# Antibody variants against alkylmercury lyase

The target is a Streptomyces alkylmercury lyase, from an enzyme family that cleaves carbon–mercury bonds. The site is a helical face bordered by strands and loops.

Target: MELVVLAVPDCPNAPAMLQRLEQVLPGSAASVDVRVISSEEEAARYGMHGSPTLLVNGADPFAPPRAAVSVSCRIYRDAGGRAAGAPSVQQLAAALQQARPTGG

Starting antibody Fv: VH: QVQLVQSGAEVKKPGASVKVSCKASGYTFTDYGMNWVRQATGQGLEWMGKIIPKYDFTGYAQKFQGRVTMTRNTSISTAYMELSSLRSEDTAVYYCARARRFFSFEGLVYWGQGTTVTVSS VL: QSVLTQPPSVSAAPGQKVTISCSGSSSNIGSYKVSWYQQLPGTAPKLLIYDNNKRPSGIPDRFSGSKSGTSATLGITGLQTGDEADYYCGTLDGSGNEYMVFGGGTKLTVL

Predicted complex (target, then binder):
């Protein structure tokens, strides 16, 4: 499973996403790649839908149906509709579990 | 041996700034998060913020937002904490503390010796 | 005043056992792993327990940790006079941006 976090420079929410991923994946945190995105051209190339974006095997599991490429701050919402700068630990765990290939 | 060696004690007047350094050795500096924690005399530990040195990502406790800046110089394996607009209640021992893991900020496994900052008129 | 609540002090005789509680909420202990720190007088804190119940290298097994719901507990058996210290629980809090919080500390006296 390939995990990439896309973030703009000085993104205040990237540390939160990274730390929450490490909570979910204590044995595989070293497999999380970070790519700093500094232009809209790079955002388009790597598929960033606001900062931060998580890609699981190249796909954004939190993307809305018609996600646009963006370098802007991204808002995530939990099951209760509360706004946050990154998905919750529970949301990340569910997304990674759903993306994990069976038998490898 | 992992070591975190901090700069010496500082005496400041209210309204000034202080910059505390923390030089790391015995590990790859960019592989671990660095935290700053302070402790006033007879008081508990207070987390101030963190930096991920590899990417220069920072996060600050709300209480210090706007007054604290955490930076690093990766070429000399050194982290810095600068606190501005000092008040008497900023008198404390300031610690750098290395996280246990790459991105995590909890599990502070190595601590500097502390830097006493005294703010007095 | 601390987000995490600890008793201000505990005491027991040498050779006895003691527990130190740390009470939090669903936004911290209920969601994140707990660490414990020992601070001997005049020294920097030292990591004693991480990931709720794991000991770093060099920490003897008479120190133990556990977590249930929104509470965590540090256990110390075979108390020694050298265990007199302040003890802090610590964890993350996700109620806003991610940040670390400490308990108010517990002074352990070995009588």
């Amino acid at each position: 499973m390939e995990l990439v976090v896309l973030a703009v420079p000085d993104c205040p929410n990237a540390p939160a996403m990274l730390q929450r991923l490490e909570q979910v994946l204590p044995g595989s945190a070293a497999s999380v790649d970070v790519r700093v995105i500094s232009s809209e051209e790079e955002a388009a190339r790597y598929g960033m839908h606001g900062s931060p974006t998580l890609l699981v095997n190249g796909a954004d599991p939190f993307a809305p149906p018609r996600a646009a490429v963006s370098v802007s701050c991204r808002i995530y919402r939990d099951a209760g509709g509360r706004a946050a700068g990154a998905p919750s630990v529970q949301q990340l765990a569910a997304a990674l579990q759903q993306a994990r290939p069976t038998g490898g | 041996q992992v070591q975190l060696v901090q700069s010496g004690a500082e005496v400041k007047k209210p309204g000034a700034s202080v910059k505390v350094s923390c030089k790391a050795s015995g590990y790859t500096f960019t592989d671990y998060g660095m935290n700053w924690v302070r402790q006033a005399t007879g008081q508990g530990l207070e987390w101030m913020g963190k930096i991920i040195p590899k990417y220069d990502f920072t996060g600050y406790a709300q209480k210090f937002q706007g007054r604290v800046t955490m930076t690093r110089n990766t070429s000399i394996s050194t982290a810095y904490m600068e606190l501005s607009s000092l008040r008497s209640e900023d008198t404390a021992v300031y610690y750098c503390a290395r996280a246990r893991r790459f991105f995590s900020f909890e599990g502070l496994v190595y601590w500097g010796q502390g830097t006493t900052v005294t703010v007095s008129s | 005043q601390s987000v995490l609540t600890q008793p201000p002090s505990v005491s027991a005789a040498p050779g006895q056992k003691v527990t130190i509680s740390c009470s939090g909420s669903s936004s911290n202990i209920g969601s994140y792993k707990v660490s414990w720190y020992q601070q001997l007088p005049g020294t920097a804190p030292k990591l004693l327990i991480y990931d709720n119940n794991k000991r770093p290298s060099g920490i003897p097994d008479r120190f133990s940790g556990s977590k249930s719901g929104t509470s965590a507990t540090l256990g110390i058996t075979g108390l020694q006079t050298g265990d007199e210290a302040d003890y802090y629980c610590g964890t993350l809090d996700g109620s806003g941006n991610e940040y670390m919080v400490f308990g108010g500390g517990t002074k352990l006296t070995v009588l």

Every structure and binding outcome here is computed rather than measured. Antibody residues are marked HC (heavy chain) or LC (light chain), and unmarked residues are the target's. Numbering is sequential along each chain. Each round alters the template, the best design so far.

## Round 1: HC R to I at position 101, F to H at 102

Problem: Is this CDR-H3 variant a weaker or stronger partner?

Solution: Far weaker, by prediction. HC R101 forms a salt bridge with E22, which also hydrogen-bonds to the HC F102 backbone. The variant cannot be placed reliably. Losing the positive charge may contribute, but neither swap is isolated.

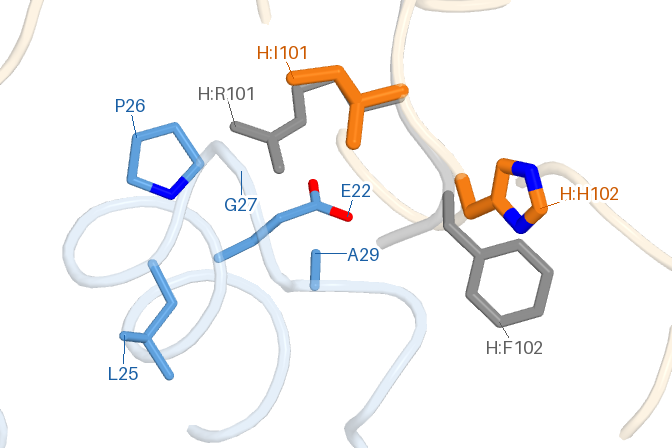
HC R to I at 101 and F to H at 102, overlaid near E22, with old side chains gray, new ones orange and target residues blue. Here and below, any dashes link polar atoms that lie close in one sampled model; the description keeps to bonds found in a majority of the models.

## Round 2: HC T to M at position 58; LC Y to L at 32

Problem: Do these swaps improve, impair or maintain binding?

Solution: They likely impair modelled binding severely. In the template, HC T58 grazes P15 and LC Y32 rests against Q23. No dependable complex emerges, perhaps because of added bulk or the missing ring.

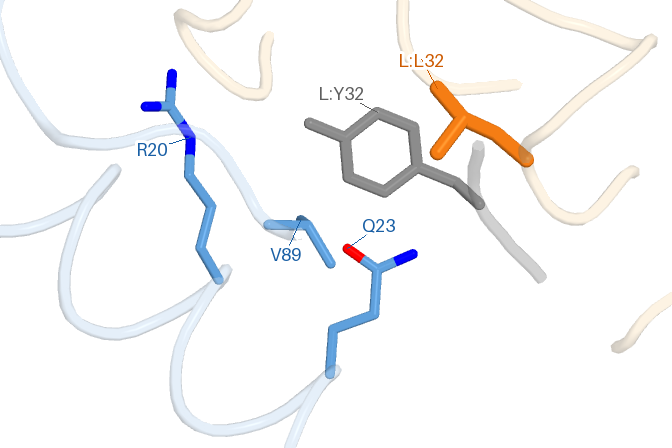
LC Y to L at 32, beside R20, Q23 and V89.

## Round 3: HC R to F at position 101, F to P at 103, F to G at 105; LC E to G at 98

Problem: Is binding worse or better with these swaps?

Solution: Much worse, as computed, with no trustworthy pose. The swaps remove salt-bridge partners for E22 and R20, plus rings covering L18 and Q19. Proline may also distort CDR-H3.

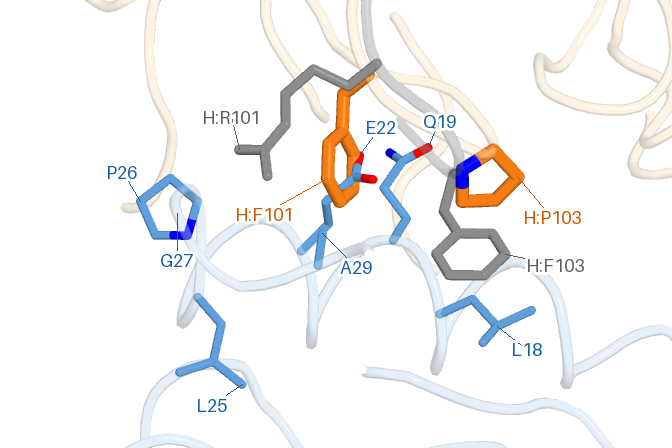
HC R to F at 101 and F to P at 103, overlaid near L18 and E22.

## Round 4: HC T to W at position 58

Problem: Is this CDR-H2 variant a weaker or stronger partner?

Solution: Far weaker, the prediction suggests, and its placement is uncertain. Threonine's slight contact with P15 hardly explains this; tryptophan may simply be too large here.

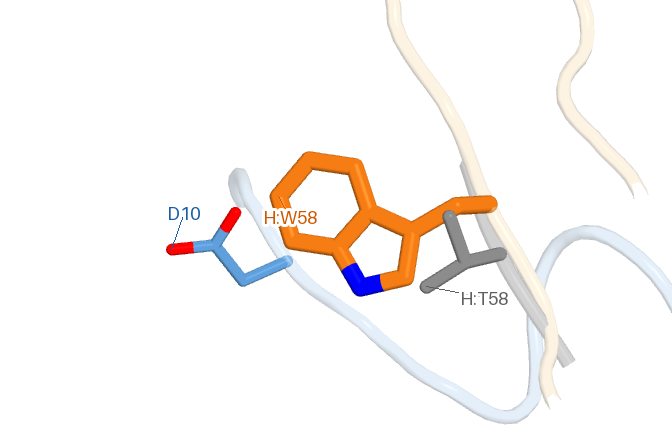
HC T to W at 58, near D10.

## Round 5: HC F to L at position 102

Problem: Does leucine improve, impair or maintain binding?

Solution: It likely improves predicted binding, and joins the template. This position's backbone hydrogen bond to E22 fades to a light touch, while HC D56 no longer sits close to D10. Less repulsion between those acids might help.

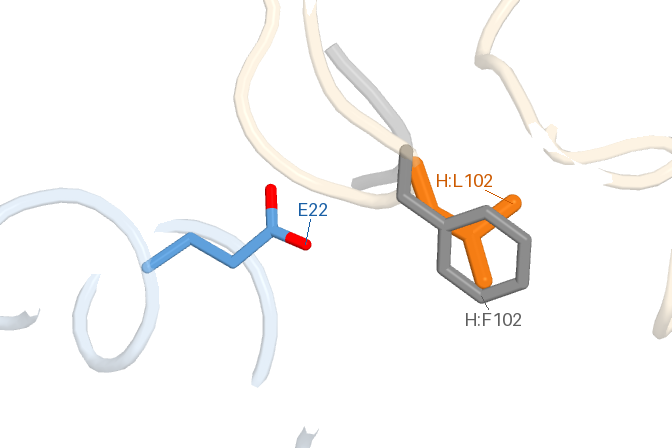
HC F to L at 102, beside E22.

## Round 6: HC L to F at position 102, F to G at 105; LC Y to F at 32, E to I at 98

Problem: Is binding worse or better with this combination?

Solution: Predicted to be far worse, without a credible pose. Isoleucine cannot reproduce LC E98's salt bridge to R20 or hydrogen bond to Q19. That may matter, though three other swaps accompany it, one undoing round 5.

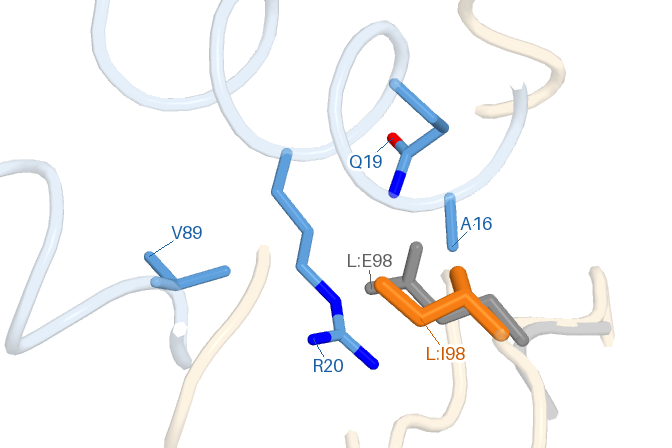
LC E to I at 98, overlaid near Q19 and R20.

## Round 7: HC R to G at position 101, F to M at 103

Problem: Is this variant a weaker or stronger partner?

Solution: Much weaker in the model, with no settled placement. HC R101 holds E22 and the L25 backbone, while HC F103 covers L18, E22 and V34. Glycine and flexible methionine probably cannot maintain that grip.

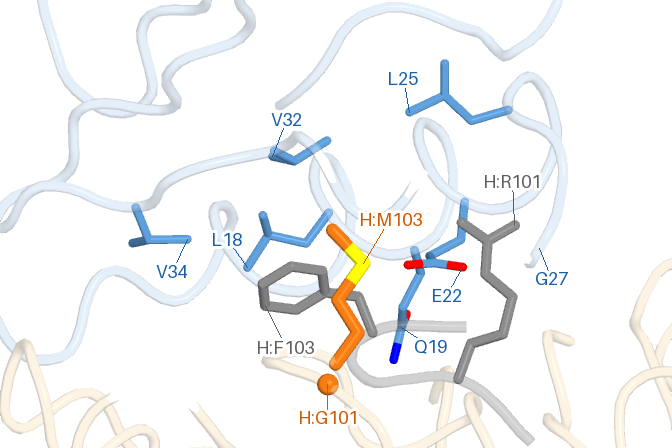
HC R to G at 101 and F to M at 103, near L18 and E22.

## Round 8: HC I to L at position 52

Problem: Does this CDR-H2 swap improve, impair or maintain binding?

Solution: It likely impairs computed binding. Leucine reaches P15, where isoleucine has no consistent contact, and HC L102 meets A30. However, HC F103 loses V34, which may outweigh both gains.

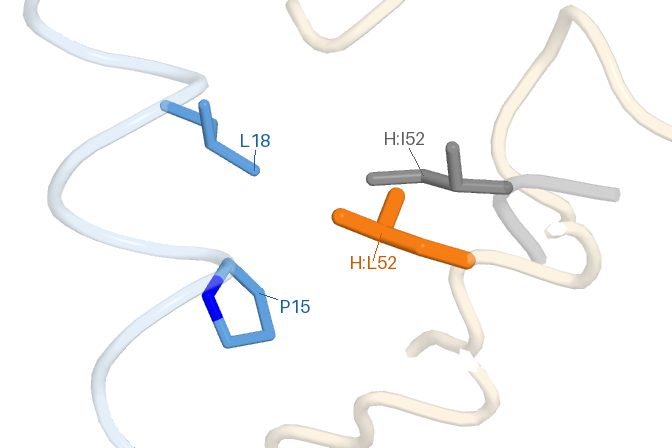
HC I to L at 52, beside P15 and L18.

## Round 9: HC I to L at position 52, F to Y at 103; LC K to V at 33, G to D at 94

Problem: Is binding worse or better with these swaps?

Solution: Better, by prediction, and all four enter the template. HC Y103 keeps L18 and E22, trading V34 for a hydrogen bond to the V32 backbone. HC L52 brushes P15 and L18, and LC V33 skims Q23. LC D94 adds negative charge near R20 and R82. This round cannot apportion credit.

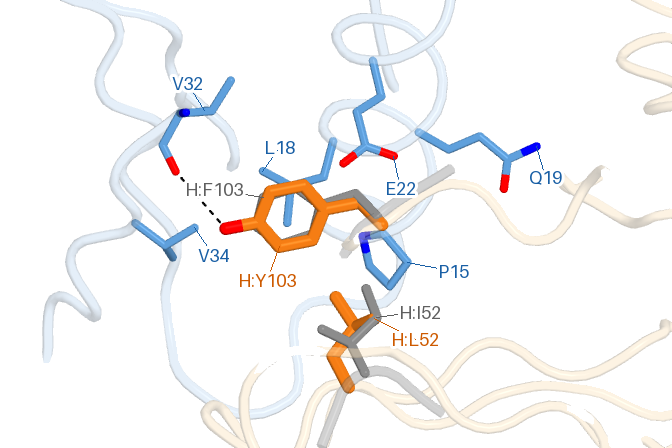
HC I to L at 52 and F to Y at 103, near P15, L18 and V32.

## Round 10: HC R to L at position 101, L to I at 102, S to N at 104; LC S to G at 31

Problem: Is this variant a weaker or stronger partner?

Solution: Far weaker, as modelled, with no reliable complex. All three original HC residues hydrogen-bond with E22, so disturbing that cluster is a plausible cause. LC S31 only grazes V89 and Q90.

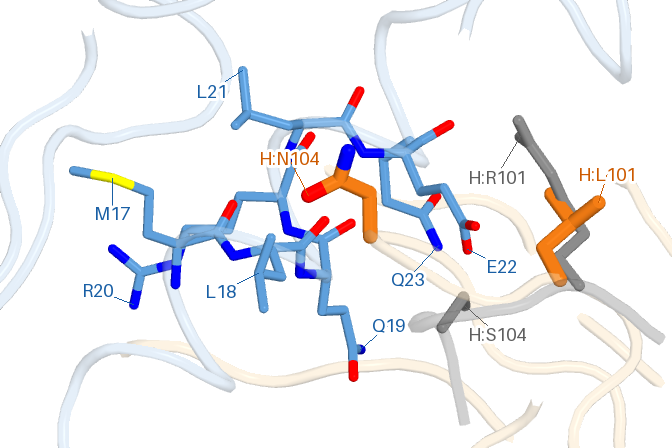
HC R to L at 101 and S to N at 104, overlaid near E22 and Q23.

## Round 11: HC Y to F at position 103

Problem: Does removing the hydroxyl improve, impair or maintain binding?

Solution: It likely maintains predicted binding, so the template stays. Phenylalanine loses the hydrogen bond to V32 but nestles against V32 and A29, apparently an even trade.

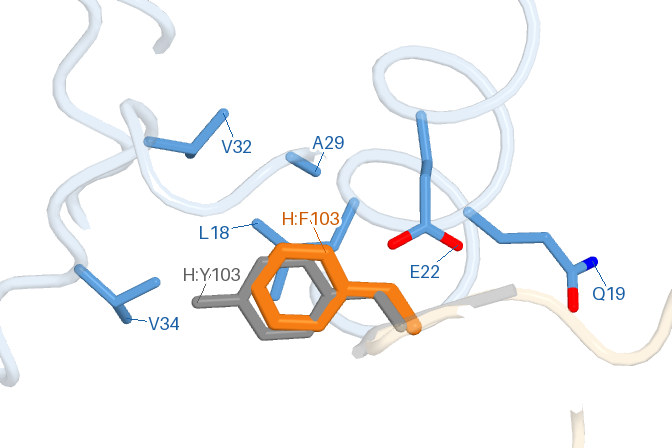
HC Y to F at 103, near L18, A29 and V32.

## Round 12: HC F to K at position 57, T to W at 58

Problem: Is binding worse or better with this pair?

Solution: Computed to be much worse, with uncertain placement. HC F57 covers A7, A14, P15 and V34, a nonpolar patch that should disfavor lysine. Yet tryptophan alone is damaging in round 4, so lysine's share is unknown.

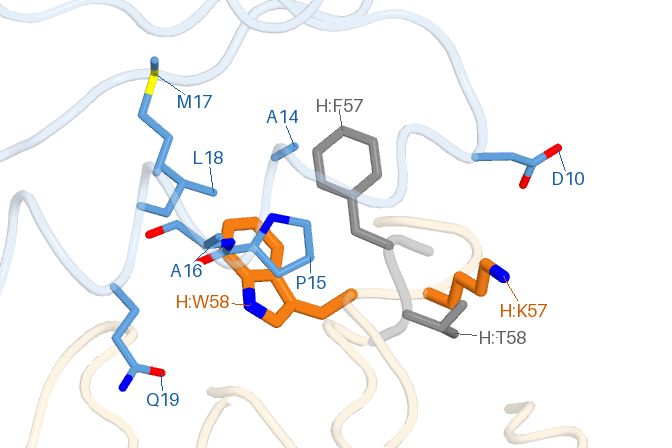
HC F to K at 57 and T to W at 58, overlaid near A14 and P15.

## Round 13: LC V to K at position 33

Problem: Is this CDR-L1 variant a weaker or stronger partner?

Solution: Weaker, it appears from the prediction. Both residues only skim Q23, but HC S104 loses its hydrogen bond there. That bond also vanishes harmlessly in round 11, so the contacts leave valine's advantage unexplained.

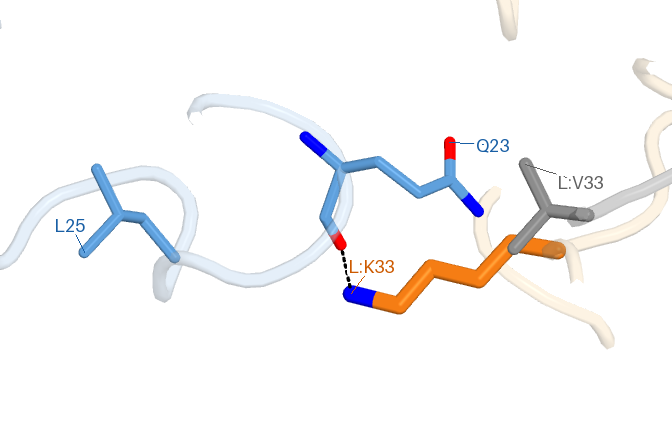
LC V to K at 33, near Q23 and L25.

## Round 14: HC R to Y at position 101

Problem: Does tyrosine improve, impair or maintain binding?

Solution: It likely impairs modelled binding greatly. Tyrosine still leans on E22 but lacks arginine's hydrogen bonds to the E22, P26 and G27 backbone. Arginine's reach and multiple donors seem to suit these carbonyls.

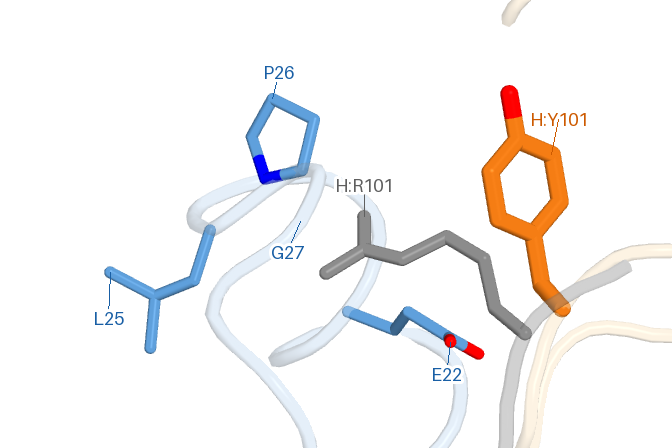
HC R to Y at 101, beside E22, P26 and G27.

## Round 15: HC Y to N at position 103; LC D to L at 94

Problem: Is binding worse or better with these swaps?

Solution: Expected to be far worse, and no convincing pose emerges. Small, polar asparagine probably cannot replace the ring against L18 and E22, while leucine removes the charge near R20 and R82.

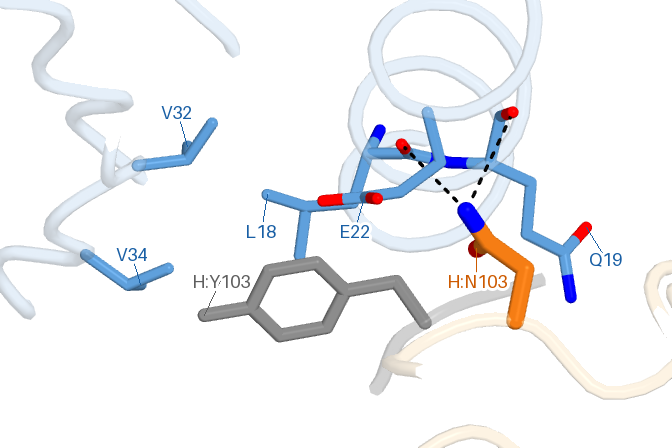
HC Y to N at 103, near L18 and E22.

## Round 16: HC Y to F at position 103, F to G at 105

Problem: Is this variant a weaker or stronger partner?

Solution: Stronger, by prediction, and both swaps are kept. HC F103 and HC L102 gain contact with A29. HC G105 only brushes Q19, giving up phenylalanine's packing and backbone hydrogen bond. Since the swap at HC 103 is neutral alone, glycine probably supplies the gain, perhaps by letting the loop settle. Rounds 3 and 6 include it too, but among other swaps.

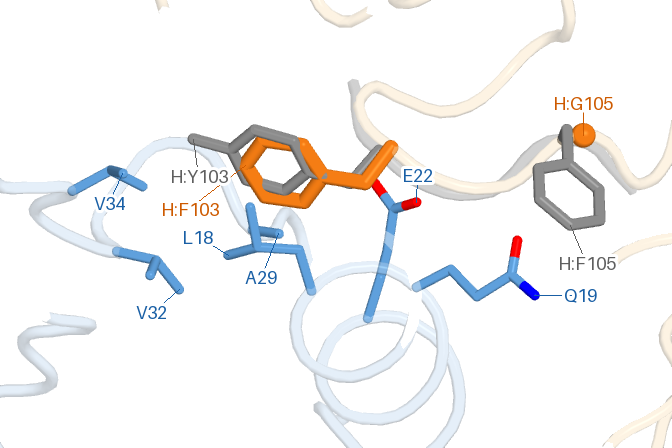
HC Y to F at 103 and F to G at 105, near Q19, E22 and A29.

## The final design

The round 16 variant is the best overall, with predicted binding far better than the start's and a confidently modelled interface. It carries HC L52, HC L102, HC G105, LC V33 and LC D94.

Final sequences: VH: QVQLVQSGAEVKKPGASVKVSCKASGYTFTDYGMNWVRQATGQGLEWMGKILPKYDFTGYAQKFQGRVTMTRNTSISTAYMELSSLRSEDTAVYYCARARRLFSGEGLVYWGQGTTVTVSS VL: QSVLTQPPSVSAAPGQKVTISCSGSSSNIGSYVVSWYQQLPGTAPKLLIYDNNKRPSGIPDRFSGSKSGTSATLGITGLQTGDEADYYCGTLDDSGNEYMVFGGGTKLTVL

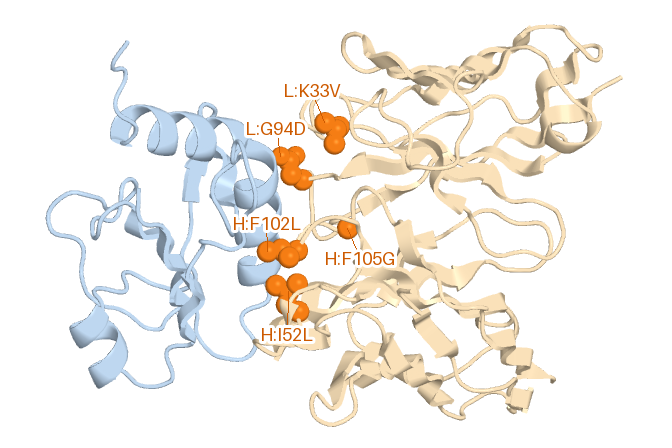
The final complex, with the target pale blue, the antibody pale orange and side chains that differ from the start as orange spheres.

## What this target wants

The predictions favor a CDR-H3 gathered around E22: arginine at HC 101, leucine at HC 102, phenylalanine or tyrosine at HC 103 against L18, and backbone hydrogen bonds from HC 102–104. In this setting they also prefer glycine at HC 105 and valine over lysine at LC 33. The rings of HC F57 on the P15 patch and LC Y32 on Q23 support the modelled interface, though neither is tested alone.

They argue against replacing HC R101 or putting bulk at HC 58. Less certainly, they disfavor losing the ring at HC 103 or the acid at LC 98. Leucine at HC 52 is unfavorable alone, even though the final design carries it.